Antibody Fv designs against a Nitrosomonas prophage regulatory protein

The site on this Nitrosomonas prophage regulatory protein posed a mixed chemical problem. A tyrosine and several alanines offered nonpolar surface, but acidic and basic side chains lay close by, so an antibody had to cover the one while accommodating the other. All structures and outcomes here were computed, and none came from a binding measurement.

Target sequence: MQEISFKKKPAVLEQTSFSHANLYLRIRKGKFPHPVKIGSSSVWIDSEVNTVCRAMAAGYTDDQLKELVAKLEADRKNVVQ

Starting design: VH: EVKLLESGPGLVAPSESLSITCTISGFYSKYDSYSWIRQPPGKGLEWLGVIRSKGRTSFNSLFKSRLSITRDNSKSQVFLEMDSLQTDDTAMYYCAKLTPITDMDYWGQGTSVTVSS VL: EIVMTQSPKFMSTSIGDRVNITCKATQNVGSLLTWYQQKPGQSPQALIFLASQRATGVPARFTGSGSGTDFTLTINNVKSEDLADYFCLQLRNFPYTFGSGTKLEIK

Residues were numbered sequentially along each chain, not by an antibody convention. In the starting model, heavy-chain CDR3 and light-chain CDR1 met the target around Ala58 and Tyr60, while heavy-chain CDR1 and CDR2 formed salt bridges with target Lys71 and Glu67. This design served as the first lead.

Trial 1. For binding to the target, replacing heavy-chain Gly55 with Asp was predicted to be harmful. This CDR2 glycine had made no steady target contact, and the variant could not be placed reliably. Contacts did not explain the loss, though the loop may have needed glycine's backbone freedom.

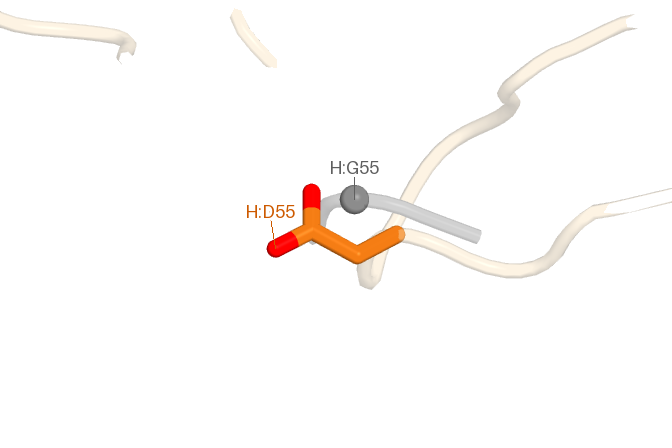
Heavy-chain Gly55 to Asp, with the old side chain gray and the new one orange; target residues, blue in these close-ups, are too distant to appear. Here and below, any dashes link polar atoms that lie close in one sampled model; the text goes by what most predictions agree on, which may be fewer bonds.

Trial 2. Predicted affinity after heavy-chain Ile101 to Leu was greatly reduced. In CDR3, the isoleucine had rested against target Ala55 and Tyr60. Leucine is equally large and nonpolar but branches farther from the backbone. No dependable pose emerged to show why so modest a replacement fared this way.

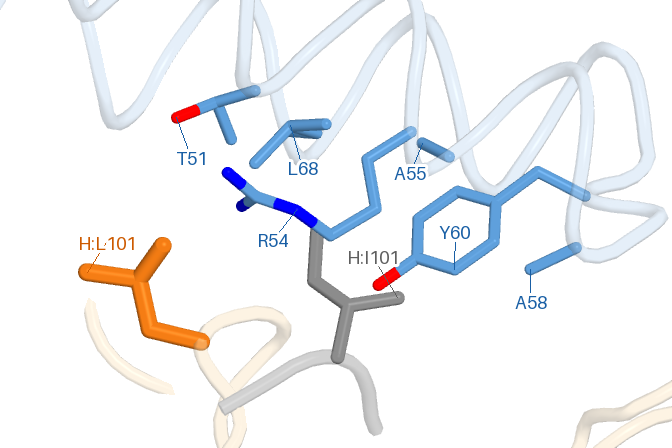
Heavy-chain Ile101 to Leu, overlaid on the earlier pose, with target Arg54, Ala55 and Tyr60 among the residues drawn.

Trial 3. The bottom line on light-chain Leu91 to Asn was much poorer predicted binding. This CDR3 leucine had hydrogen-bonded to target Gln64 through its backbone, and the variant's placement was uncertain. Asparagine has the same backbone groups, so the polar side chain may instead have weakened the packing that positioned the loop.

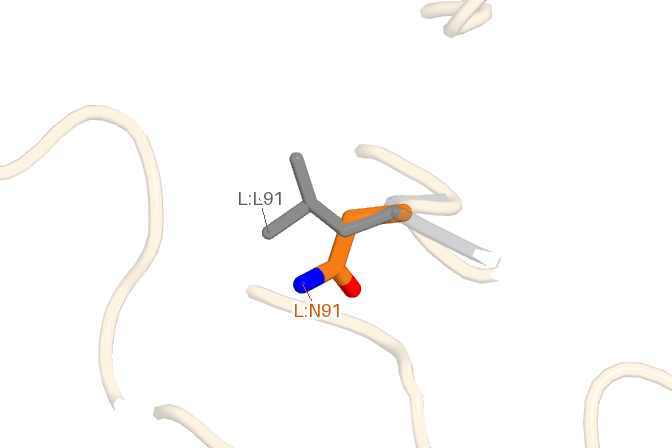
Light-chain Leu91 to Asn, overlaid on the earlier pose, with no target residue in range.

Trial 4. With heavy-chain Ser33 changed to Gly, the current lead was expected to remain by far the better binder. The CDR1 serine had only grazed target Glu67, and the variant settled into no convincing pose. Removing the side chain perhaps loosened the loop beside heavy-chain Asp32, the partner of target Lys71.

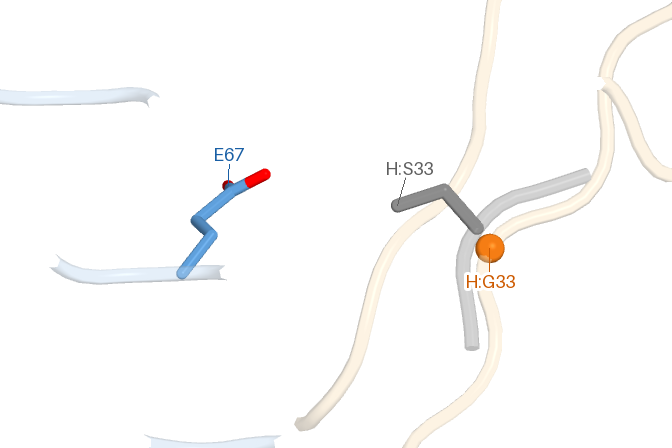
Heavy-chain Ser33 to Gly, overlaid on the earlier pose, with target Glu67.

Trial 5. Light-chain Tyr96 to Ser fell into the class of severely compromised predicted affinity. The CDR3 tyrosine had just brushed target Gln64, and no reliable complex was obtained with serine. So light a contact hardly explained the result; the ring may have supported neighboring loops.

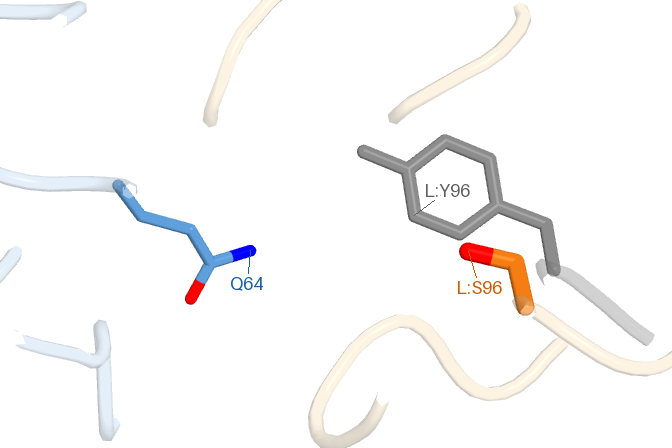
Light-chain Tyr96 to Ser, overlaid on the earlier pose, with target Gln64.

Trial 6. The heavy-chain Phe27 to Pro variant was annotated as strongly affinity-lowering in the prediction. The phenylalanine had lain against target Asn78, whereas the variant could not be positioned with confidence. Proline removed an aromatic ring and constrained the backbone, either of which could have distorted CDR1.

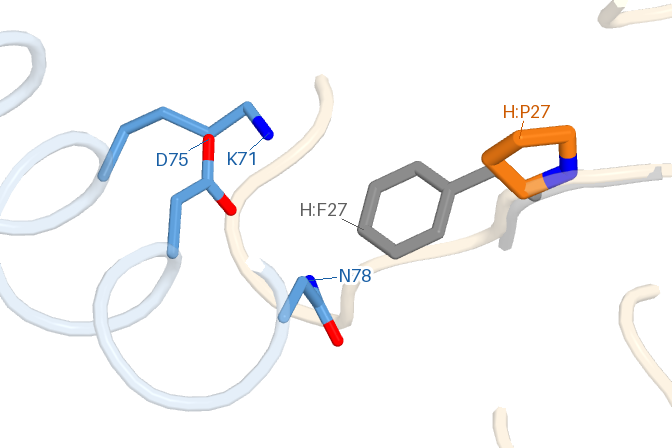
Heavy-chain Phe27 to Pro, overlaid on the earlier pose, with target Lys71, Asp75 and Asn78.

Trial 7. For target binding, light-chain Leu50 to Gln was computed to be detrimental. The CDR2 leucine had packed against target Arg54, and the variant's pose was unresolved. An amide may have been a poorer neighbor for the hydrocarbon part of that arginine.

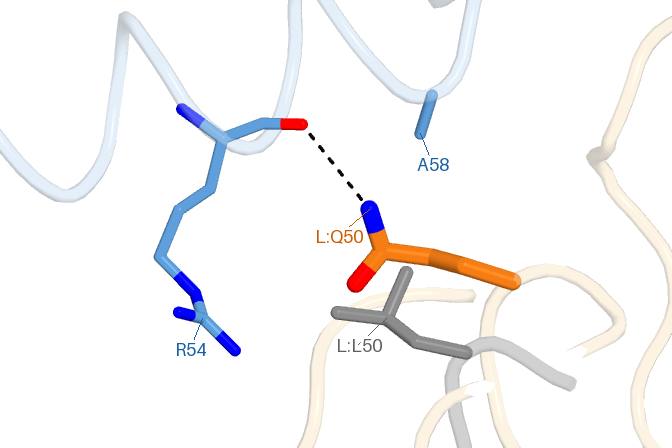
Light-chain Leu50 to Gln, with target Arg54 and Ala58.

Trial 8. After light-chain Gly30 to Ala, predicted affinity improved, and the variant became the current lead. The CDR1 glycine had lightly touched target Ala58; alanine skimmed both Ala58 and Gly59. Elsewhere, heavy-chain Ser53 gained a backbone hydrogen bond to target Glu67, and light-chain Leu50 lost its packing on target Arg54. The methyl group may have steadied the loop while being small enough to fit.

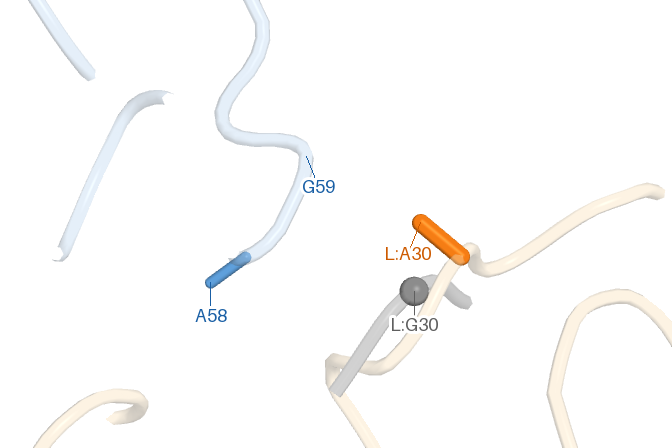
Light-chain Gly30 to Ala, with target Ala58 and Gly59.

Trial 9. Light-chain Asn93 to Ala came down to poorer predicted binding than the current lead. The CDR3 asparagine had made a glancing contact with target Thr61, while alanine made no steady contact. The backbone bond from heavy-chain Ser53 to target Glu67 also disappeared. The longer, polar side chain may have helped seat this loop.

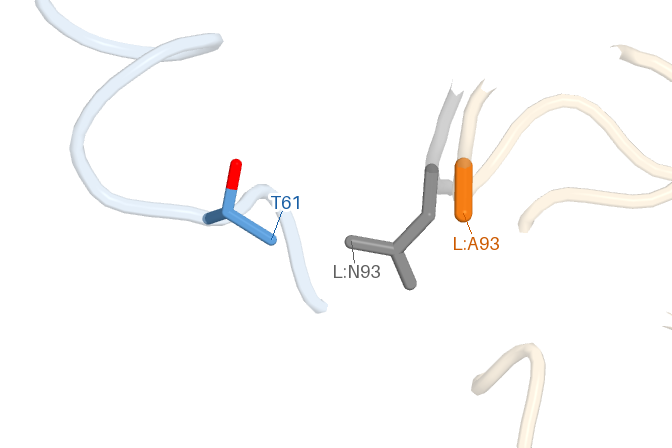
Light-chain Asn93 to Ala, with target Thr61.

Trial 10. If light-chain Leu91 were replaced by Tyr, the current lead was predicted to stay the better binder. The backbone bond to target Gln64 survived. New packing joined heavy-chain Ile101 to target Leu68, heavy-chain Thr102 to target Thr51, and light-chain Ser31 to target Ala58. However, target Glu67 lost its packing with heavy-chain Arg52 and its backbone bond from heavy-chain Ser53. The larger ring seemed to redistribute contacts unprofitably.

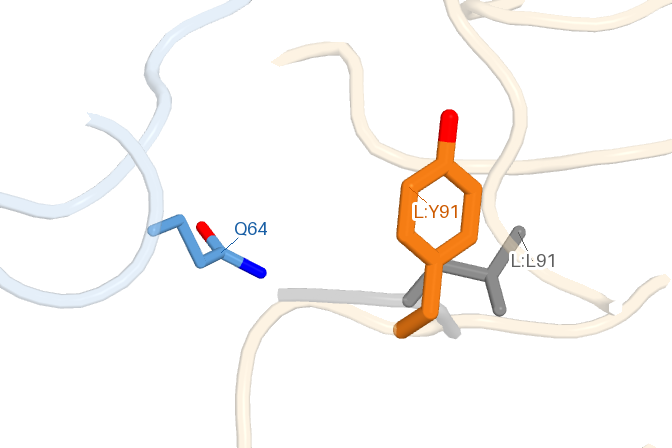
Light-chain Leu91 to Tyr, with target Gln64.

Trial 11. The predicted affinity class for light-chain Ser31 to Lys was essentially unaltered, and the replacement was not kept. Both residues formed a backbone-to-backbone hydrogen bond with target Ala58, and lysine added packing there. A bond made by main-chain atoms plausibly explained the tolerance.

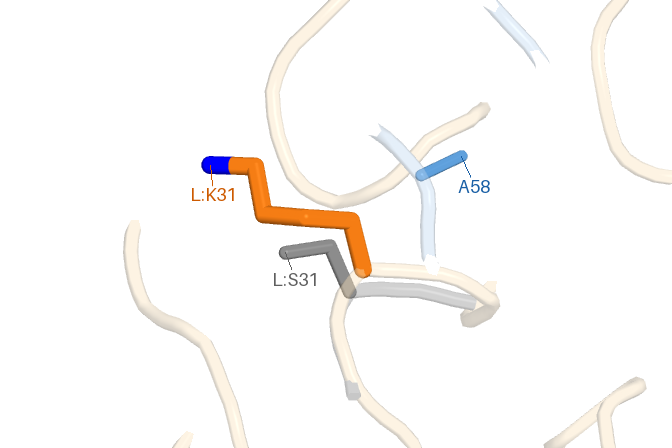
Light-chain Ser31 to Lys, with target Ala58.

Trial 12. Heavy-chain Tyr31 to Arg was marked as sharply lowering predicted affinity. In the current lead, this CDR1 tyrosine covered target Ala70, Lys71 and Ala74; arginine only brushed target Gly30 and Glu67 in a shifted pose. Heavy-chain Asp32 lost its salt bridge and packing with target Lys71 and approached the like-charged Glu67, while heavy-chain Arg56 neared target Lys66. At target Glu67, heavy-chain Ser33 gained a backbone bond and heavy-chain Arg52 lost packing. The ring had apparently helped anchor an arrangement that matched the charges.

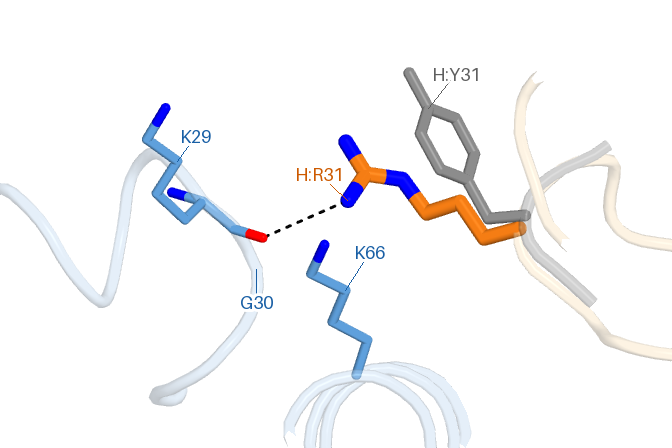
Heavy-chain Tyr31 to Arg, with the old binder overlaid on the new pose and target Lys29, Gly30 and Lys66 drawn.

Trial 13. For binding, light-chain Ala30 to Leu was predicted to be very harmful. Alanine had sat lightly against target Ala58 and Gly59, but leucine yielded no trustworthy pose. This close approach probably had room for a methyl group and little more.

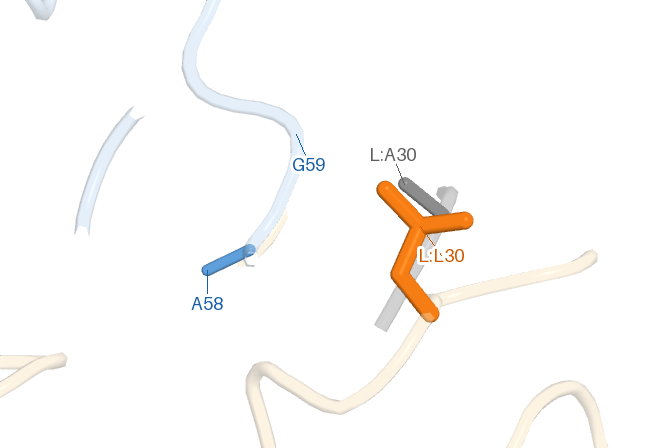
Light-chain Ala30 to Leu, with target Ala58 and Gly59.

Trial 14. Modelled affinity after heavy-chain Tyr31 to Asp dropped steeply. Packing on target Ala70, Lys71 and Ala74 gave way to a faint contact with Glu67. Heavy-chain Asp32 stopped packing on target Lys71, and heavy-chain Ser53 lost its hydrogen bonds to target Glu67. With either charge faring badly here, loss of the aromatic surface was the likelier common cause.

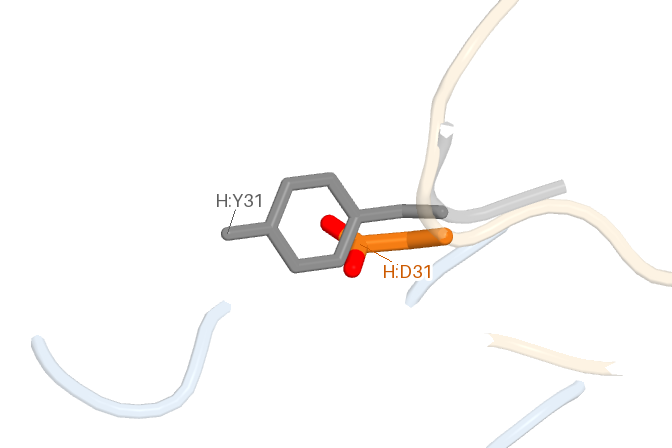
Heavy-chain Tyr31 to Asp, with the old binder overlaid on the new pose and no target residue in range.

Trial 15. The verdict on light-chain Leu91 to Asn, now alongside light-chain Ala30, was again much poorer predicted binding. Leucine had held its backbone bond to target Gln64, and the variant once more lacked a credible pose. Together with the tyrosine result, this suggested a need for a nonpolar side chain of moderate size.

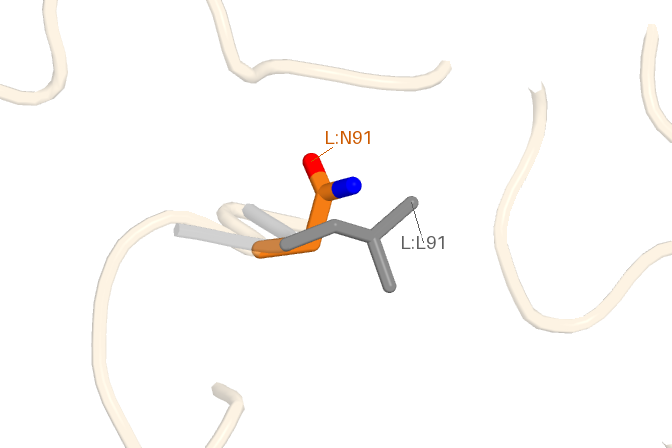
Light-chain Leu91 to Asn, overlaid on the earlier pose, with no target residue near enough to draw.

Trial 16. Were heavy-chain Ser33 changed to Arg, the current lead was expected to remain the stronger binder. Serine's slight contact with target Glu67 became a salt bridge, but heavy-chain Ser53 lost its hydrogen bonds to that glutamate. Arginine may have crowded an acid that already had partners, whereas serine perhaps supported the loop without intruding.

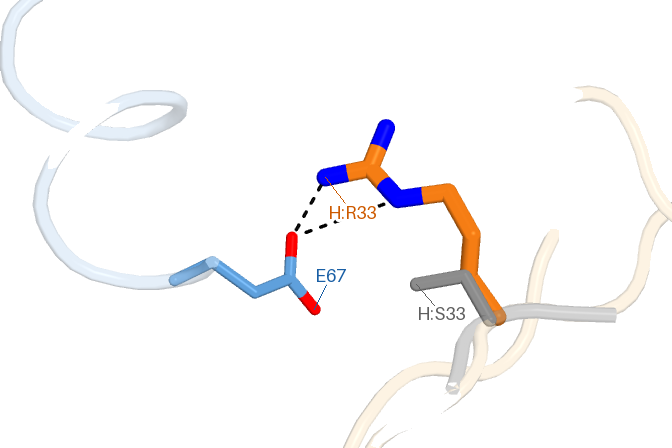
Heavy-chain Ser33 to Arg, with target Glu67.

Trial 17. The predicted affinity class for heavy-chain Ile101 to Leu, this time alongside light-chain Ala30, was improved, and the variant became the current lead. Leucine kept the packing on target Ala55 and Tyr60 and added both packing and a backbone hydrogen bond with target Arg54. Heavy-chain Ser53 lost its backbone bond to target Glu67, so that bond was evidently dispensable. Only light-chain position 30 distinguished this variant from that of trial 2. Leucine's benefit may therefore have depended on the alanine, although the reversal could also reflect uncertainty in the predicted poses.

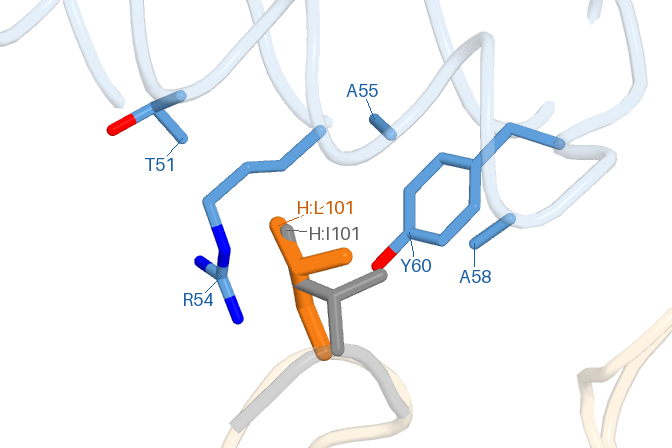
Heavy-chain Ile101 to Leu, with target Thr51, Arg54, Ala55, Ala58 and Tyr60.

The best design overall carried light-chain Gly30 to Ala and heavy-chain Ile101 to Leu. It was predicted to bind far better than the start, with moderate confidence in the modelled interface.

Final design: VH: EVKLLESGPGLVAPSESLSITCTISGFYSKYDSYSWIRQPPGKGLEWLGVIRSKGRTSFNSLFKSRLSITRDNSKSQVFLEMDSLQTDDTAMYYCAKLTPLTDMDYWGQGTSVTVSS VL: EIVMTQSPKFMSTSIGDRVNITCKATQNVASLLTWYQQKPGQSPQALIFLASQRATGVPARFTGSGSGTDFTLTINNVKSEDLADYFCLQLRNFPYTFGSGTKLEIK

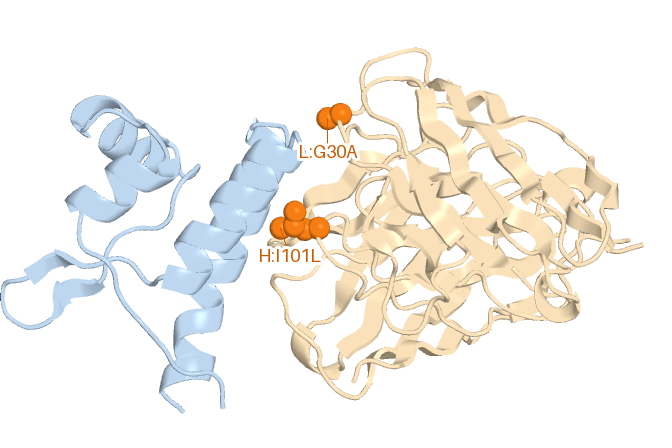
The whole final complex, with the target pale blue, the binder pale orange and the side chains that differ from the start as orange spheres.

The predictions favored nonpolar cover for target Arg54, Ala55, Ala58 and Tyr60, shared among heavy-chain Pro100 and Leu101 and light-chain Leu32. Leucine at heavy-chain 101 was favored only with alanine at light-chain 30. Target Lys71 and Ala74 were best met by the ring of heavy-chain Tyr31, with heavy-chain Asp32 supplying the opposite charge to the lysine. Target Asp63 and Glu67 paired with heavy-chain Arg52 and Arg56, respectively, and heavy-chain Ser53 added a hydrogen bond to the glutamate.

On the light chain, hydrogen bonds involving backbone atoms linked Ser31, Leu91 and Arg92 to target Ala58, Gln64 and Gly59. Light-chain 31 tolerated lysine, but light-chain 91 did best as leucine. The predictions argued against bulk at light-chain 30, charge at heavy-chain 31, and glycine or arginine at heavy-chain 33. They also favored keeping heavy-chain Phe27 and Gly55 and light-chain Leu50, Asn93 and Tyr96, even where direct contact was slight or absent.